The surface this binder covers belongs to a rhodanese domain-containing protein from Bacteroidota. It consists mostly of loops, where cysteines and prolines lie among polar and charged side chains.

Target sequence: MNARNLIFIFFTMFCMQVKAQISPLPWKPEQMIVPASLVAVIKSDAPQKPLIINVGPSGLIKGAINIGPAREEANAESLKKLLAKEKKYKEIIVYCGCCPYKNCPNIRPAYTLLSAMGFTNFKLLDLPQNLKADWIDRGYPMSK

Starting binder: DEEELTEEEIEEQLKDIKSQLDMIEVTLKEFEDYREEGGDDPEEIEDYAQMLSNMIEILEMDIEML

Folding the sequences together gives this model.
């Protein structure tokens, strides 16, 4: 076996390890909020409510600001501009309703931006499947 | 009669539909790449199928709202 074959085998094994490695989720469990808890907040008469931000394609949660898919540069810029107006301790809840967050291309950029800008009081809405299954079908408050 | 969408709401809905289609296409490409590289783990295949199913469900909802 020549040196070129040994290098190729080693490189292939290294690439398989890197490719097979699932990046850990960047958020912690305590940064998640379940739908029922957000519903209680939305229905309350409290004068100050969290800023609820949709960073995905379908923004139907009542009272949410619709940024749109945060994987798109223009929407990430809009999110940054929105957040620049807020104090770092502002309670913020972000969601993407497309799919489980493990594979969502929108929630990771939004989380990264919030963390990089120094926000200390933000959470991700826990939608295990999608907005339809985990919010709409449960009869939770919609913008329409 | 149901609530009528404004011109701006229609444009926003069409943008959401296009975005969801783009996400489905990307996910399908990732699945094809996984298979081309020899991926055959049944759990991984089911994860791709479930992810596509969830995305298609949202796409169908977005279309129905037009």

The starting design is a 66-residue minibinder that the model cannot place reliably on the target. All structures and effects on binding here are computed, and none is measured. Each design alters the best one so far, called the parent.

## Design 1

Problem: What does Lys15Gln do in the binder's first helix?

Solution: Predicted binding is reduced, and the start remains the parent. A positive charge is removed, but neither version has a dependable placement, so contacts cannot explain the decline.

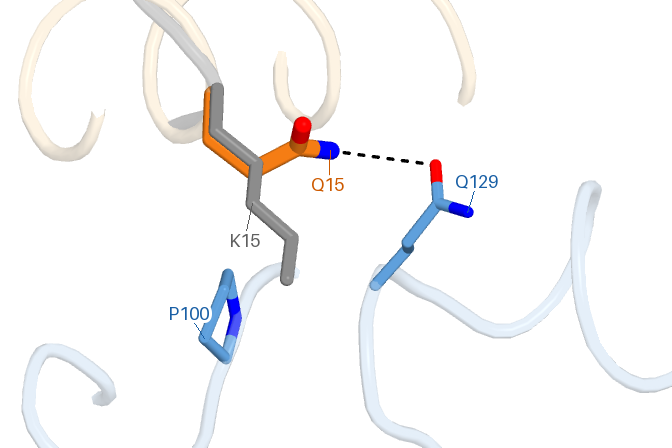
Lys15Gln with target Pro100 and Gln129, the old binder overlaid on the new pose; old side chains are gray, new ones orange and target residues blue. Each close-up shows one of several predicted models, with close polar atoms joined by dashes; a bond that most other predictions lack is treated as absent in the text.

## Design 2

Problem: How does Asn54Ser + Asp62Glu fare in the second helix?

Solution: This is expected to be a far stronger binder, and it becomes the parent. A definite pose emerges. Binder Ser54 nestles against target Cys99 and Gln129, with a backbone hydrogen bond to Asn130, while binder Glu62 hydrogen-bonds to target Ser58. Serine's smallness and glutamate's longer reach may both help; their contributions are not separated.

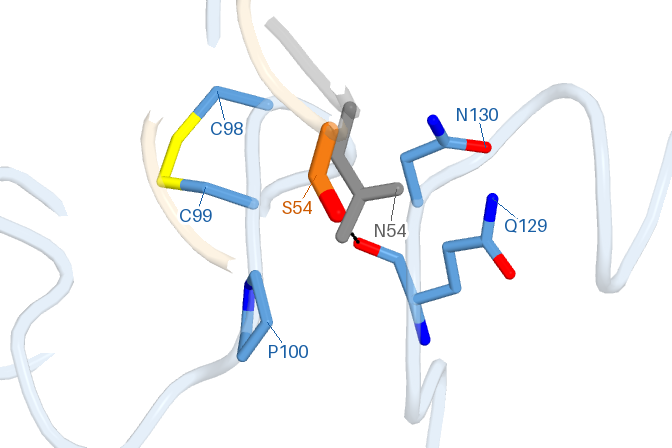
Asn54Ser with target Cys98, Cys99, Pro100, Gln129 and Asn130.

## Design 3

Problem: What follows from Met51His, in the same helix?

Solution: The modelled interaction gets much weaker. Binder Met51 lies against target Cys99 and Asn103, whereas histidine leaves the pose uncertain. A rigid, polar ring probably cannot fit as the flexible, nonpolar methionine does.

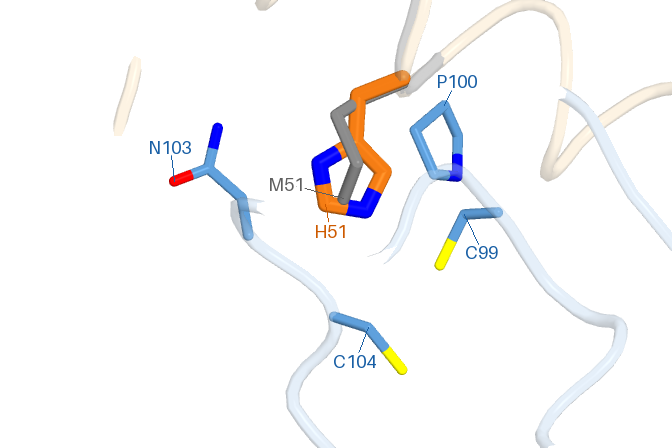
Met51His overlaid on the parent's pose, with target Cys99, Pro100 and Asn103.

## Design 4

Problem: What about Glu44Tyr, early in the second helix?

Solution: The design is far less likely to bind, by the model, and loses its defined placement. Binder Glu44 has no consistent target contact in this parent, so the cause is unclear, though losing negative charge could matter.

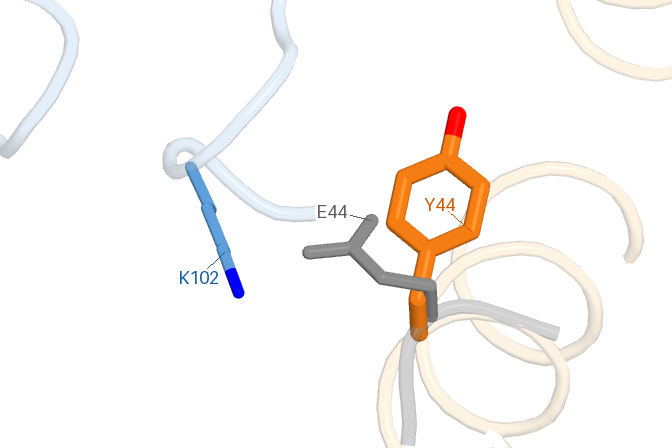
Glu44Tyr overlaid on the parent's pose, with target Lys102.

## Design 5

Problem: What happens with Glu57Tyr, further along that helix?

Solution: Predicted binding is sharply reduced, with no reliable pose. Binder Glu57 hydrogen-bonds to target Gln129 and Asn130 and forms a salt bridge with Lys132, although it also lies near the like-charged Asp137. Tyrosine may be too bulky for this polar spot.

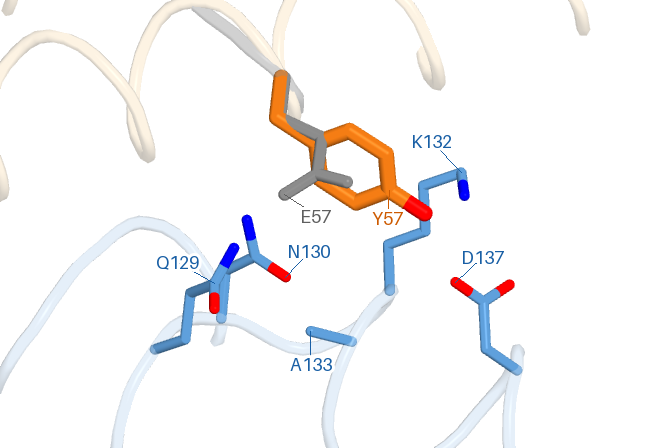
Glu57Tyr overlaid on the parent's pose, with target Gln129, Asn130, Lys132 and Asp137.

## Design 6

Problem: How does the second helix respond to Asp47Gln + Met51Ile?

Solution: The model expects a much weaker binder and finds no settled pose. Neutral glutamine cannot keep binder Asp47's salt bridge to target Lys102, and branched isoleucine may fit poorly where methionine meets target Cys99 and Asn103. Either could be responsible.

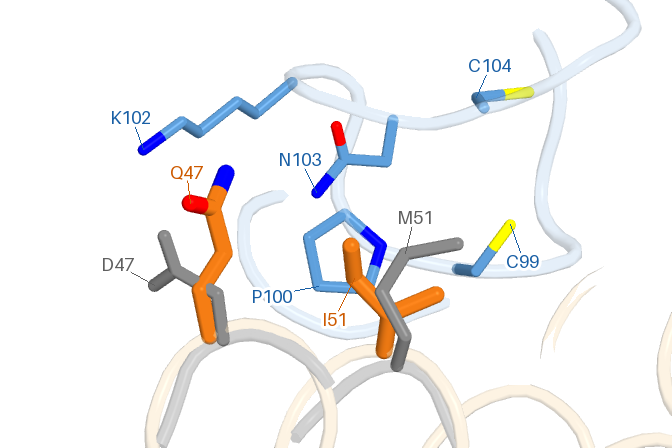
Asp47Gln + Met51Ile overlaid on the parent's pose, with target Cys99, Lys102 and Asn103.

## Design 7

Problem: What is the effect of Ser54Thr, which adds a methyl group?

Solution: The modelled interaction gets far weaker, and the placement becomes unreliable. Threonine keeps the hydroxyl, so its branch probably crowds the space that serine occupies against target Cys99 and Gln129. It is also less favorable in helices.

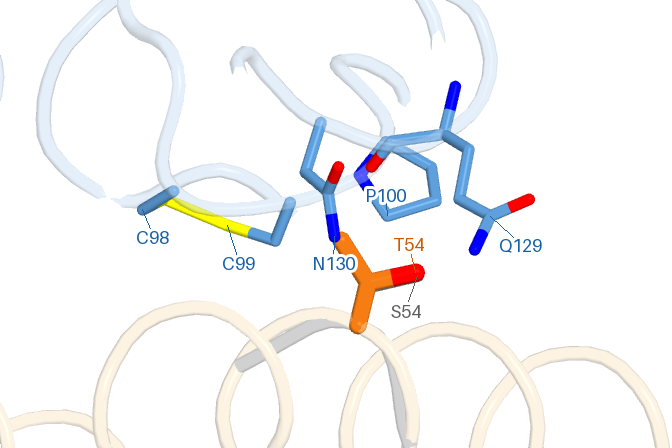
Ser54Thr overlaid on the parent's pose, with target Cys99, Gln129 and Asn130.

## Design 8

Problem: What does Val26Glu do in the first helix?

Solution: Predicted binding is improved, making this the new parent. Valine has no lasting target contact, but the longer, acidic glutamate forms a salt bridge with target Arg71, a plausible source of the gain. Binder Glu44 also gains a salt bridge to target Lys102.

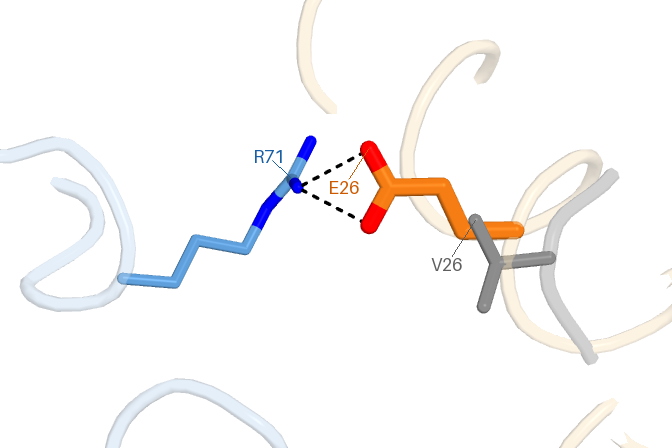
Val26Glu with target Arg71.

## Design 9

Problem: How does Met51Ser + Glu57Tyr fare in the second helix?

Solution: By the model, it is much less likely to bind, and its position is unresolved. Serine is probably too short to replace methionine against target Cys99 and Asn103. However, Glu57Tyr alone disrupts the earlier parent, so serine's own effect is unknown.

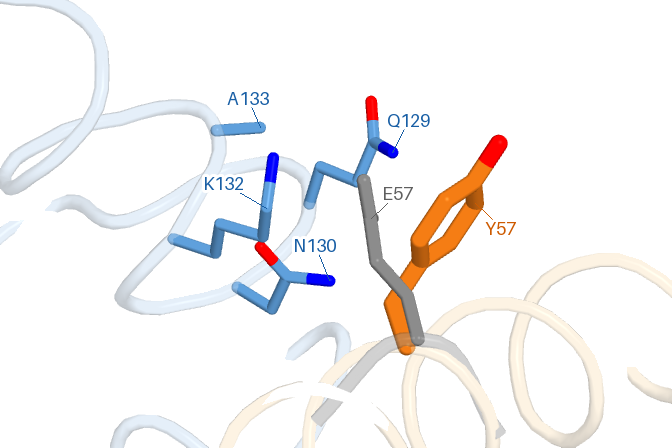
Glu57Tyr overlaid on the parent's pose, with target Gln129, Asn130 and Lys132.

## Design 10

Problem: What comes of Met55Ile + Glu62Lys, also in the second helix?

Solution: This is expected to be a far weaker binder, and no clear pose remains. In the parent, Met55 rests against target Cys99 and Glu62 hydrogen-bonds to target Ser58. Branching at one position or charge reversal at the other could explain the loss.

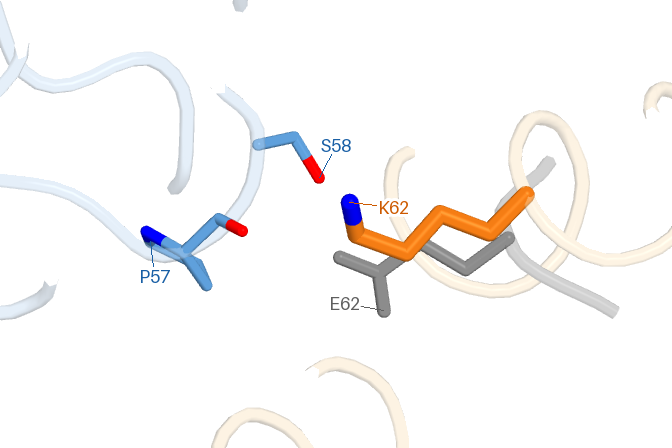
Glu62Lys overlaid on the parent's pose, with target Pro57 and Ser58.

## Design 11

Problem: What about Asp41Gln + Pro42Leu, where the binder's loop enters its second helix?

Solution: Predicted binding is greatly reduced, and the pose is lost. Neither original residue touches the target consistently, so contacts offer no explanation. Aspartate and proline often help start a helix, so the binder's own shape may suffer.

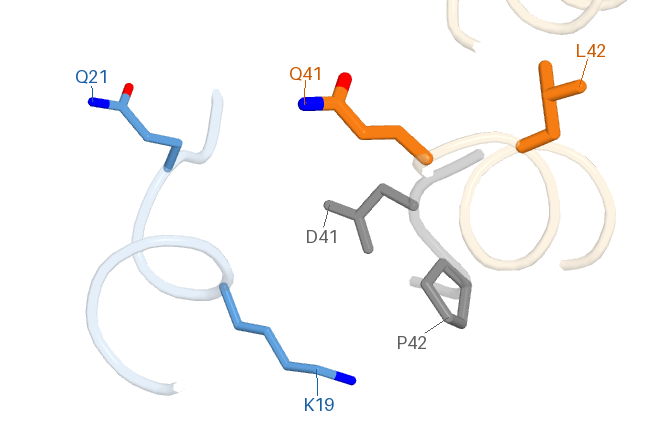
Asp41Gln + Pro42Leu overlaid on the parent's pose, with target Lys19 and Gln21.

## Design 12

Problem: What happens when Glu57Gln removes a charge from the second helix?

Solution: Predicted binding is essentially unchanged, and the parent stays. Glutamine retains the hydrogen bonds to target Gln129 and Asn130 and still leans on Lys132. The Lys132 salt bridge goes, but so does the nearby like charge pairing with target Asp137, which may compensate. Binder Glu44 also loses its bridge to target Lys102.

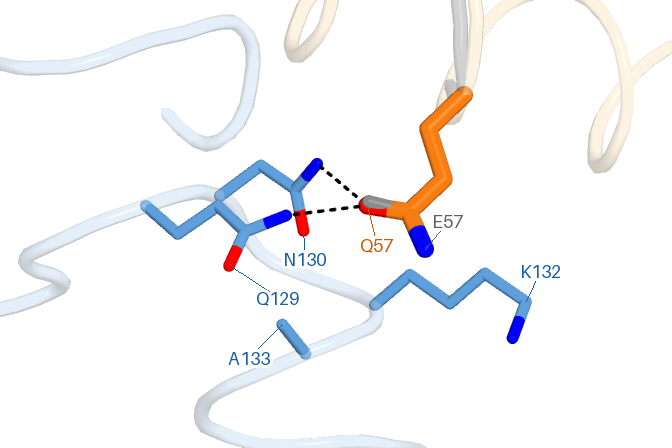
Glu57Gln with target Gln129, Asn130 and Lys132.

## Design 13

Problem: What follows from Glu12Val, in the first helix?

Solution: The modelled interaction stays about the same, so the change is not kept. Neither side chain engages the target steadily. Binder Met61 loses contact with target Leu60, apparently at little cost.

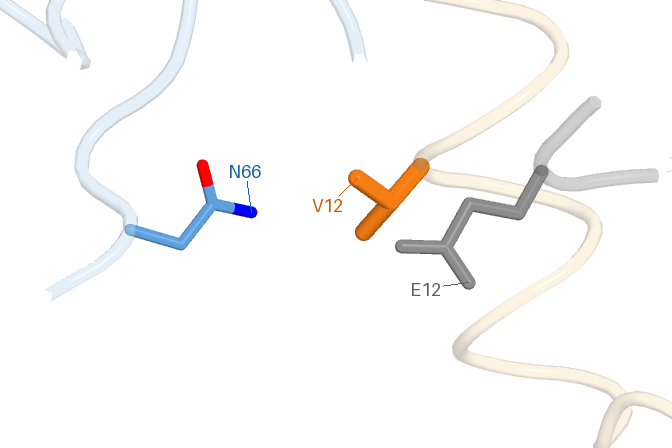
Glu12Val with target Asn66.

## Design 14

Problem: How does the first helix respond to Asp16Ala + Ser19Thr?

Solution: The result is expected to be a weaker binder. Binder position 16 only grazes target Pro57 with either residue. At position 19, serine's hydrogen bond to target Glu72 gives way to threonine's contact with target Pro69. That exchange may be unfavorable, but the alanine could also contribute.

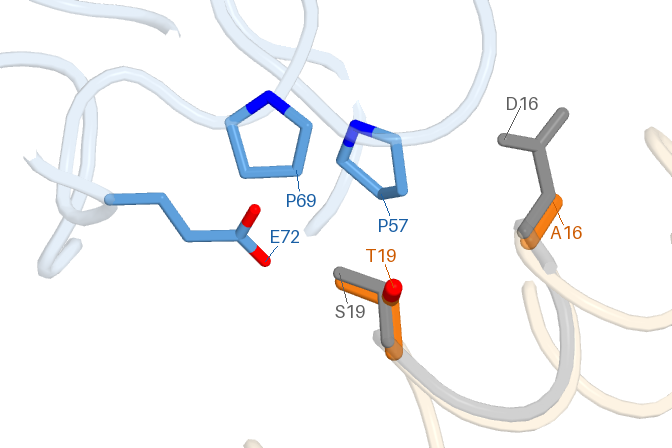
Asp16Ala + Ser19Thr with target Pro57, Pro69 and Glu72.

## Design 15

Problem: What does Glu44Gln + Ser54Gly do in the second helix?

Solution: The modelled interaction gets much weaker. Gln44 lacks glutamate's salt bridge to target Lys102. Gly54 merely brushes target Asn130, giving up serine's fit against Cys99 and its hydrogen bond to the Gln129 backbone. Binder Gln50 also loses contact with target Pro100, and binder Glu57 its hydrogen bond to target Gln129. Since Design 12 tolerates losing the Glu44 bridge, glycine is the likelier cause, though it is not tested alone.

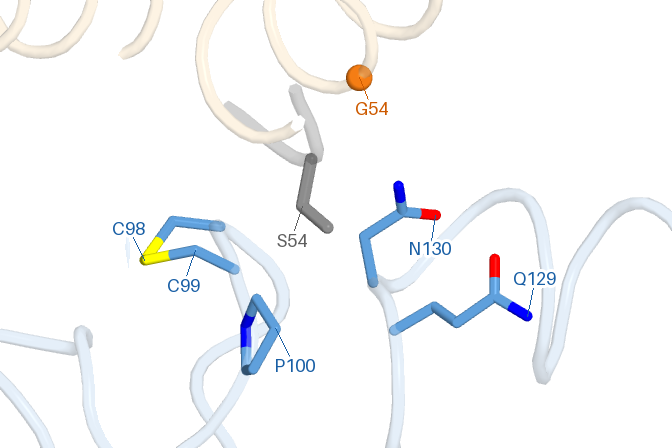
Ser54Gly with target Cys99, Pro100, Gln129 and Asn130.

## Design 16

Problem: What is the effect of Gln20Leu, in the first helix?

Solution: The design is more likely to bind, by the model, and becomes the parent. Glutamine only skims target Pro57 and Cys98, whereas leucine settles against Pro57, whose nonpolar ring plausibly suits it better. Binder Asp16 also closes on target Pro57, and binder Ile58 on target Ser58. The gain comes despite losing the hydrogen bonds from binder Ser19 and Glu62 and the contact of Met61 with target Leu60.

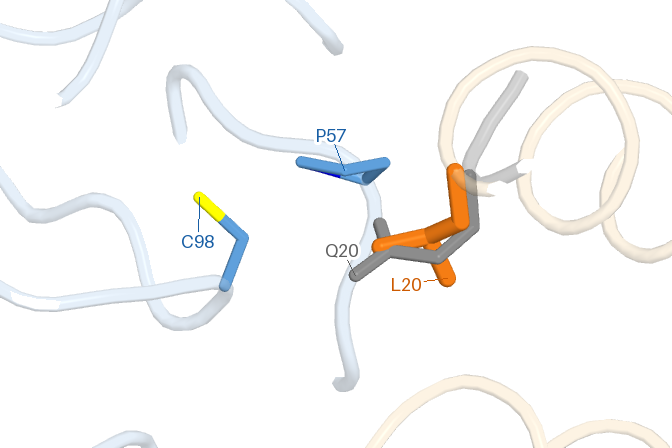
Gln20Leu with target Pro57 and Cys98.

## Design 17

Problem: How does Glu57Ala fare in the second helix?

Solution: Predicted binding hardly changes, and the parent stays. Alanine gives up glutamate's hydrogen bonds and salt bridge, making only faint contact with target Asn130 and Lys132. Relief from repulsion by target Asp137 and alanine's preference for helices may offset this. With glutamine also tolerated, tyrosine's effect looks like a matter of bulk.

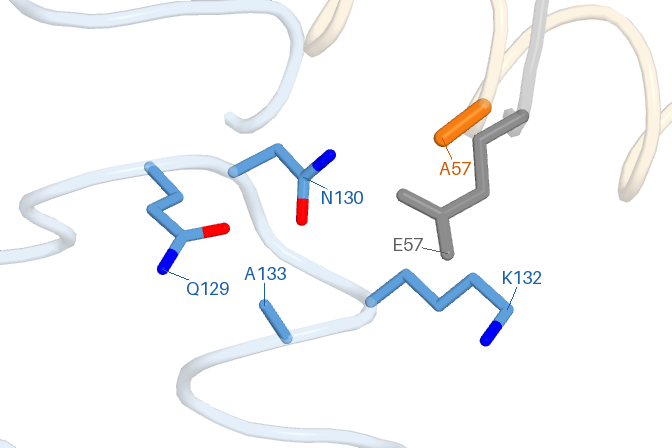
Glu57Ala with target Gln129, Asn130 and Lys132.

## What this target wants

The best is Design 16, carrying Gln20Leu + Val26Glu + Asn54Ser + Asp62Glu. It has a well-defined modelled interface and is expected to be a far stronger binder than the start.

Final binder: DEEELTEEEIEEQLKDIKSLLDMIEETLKEFEDYREEGGDDPEEIEDYAQMLSSMIEILEMEIEML

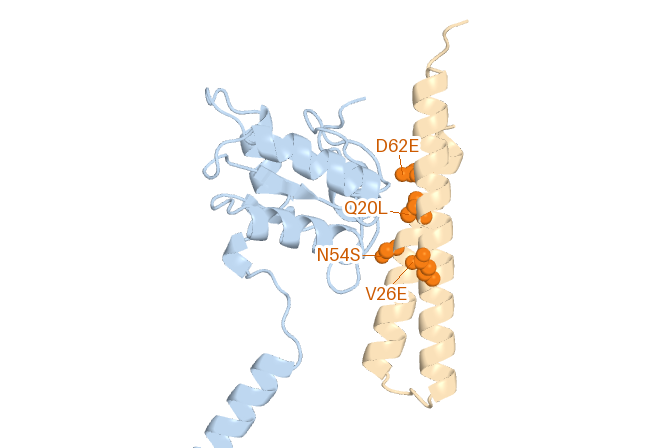
The final complex, with the target pale blue, the binder pale orange and side chains that differ from the start as orange spheres.

The predictions favor a close fit around target Cys98 and Cys99, with small, unbranched serine at binder position 54 and flexible methionines at 51 and 55. The evidence for Met55, whose backbone also hydrogen-bonds to target Cys98, comes only from a paired change. Binder Met23, Gln50, Ile58 and Met61 extend the packing, but go untested.

Around this center, the model prefers nonpolar leucine at binder position 20 against target Pro57, and glutamate at 26 facing target Arg71. Binder Asp47 pairs with target Lys102, though its separate value is unknown. Binder position 57 accepts glutamate, glutamine or alanine, so its polar contacts appear dispensable.

The predictions argue against rings at binder positions 44, 51 and 57, and against threonine or, probably, glycine at 54. They also favor leaving the binder's Asp41 and Pro42 together intact, even though neither holds the target.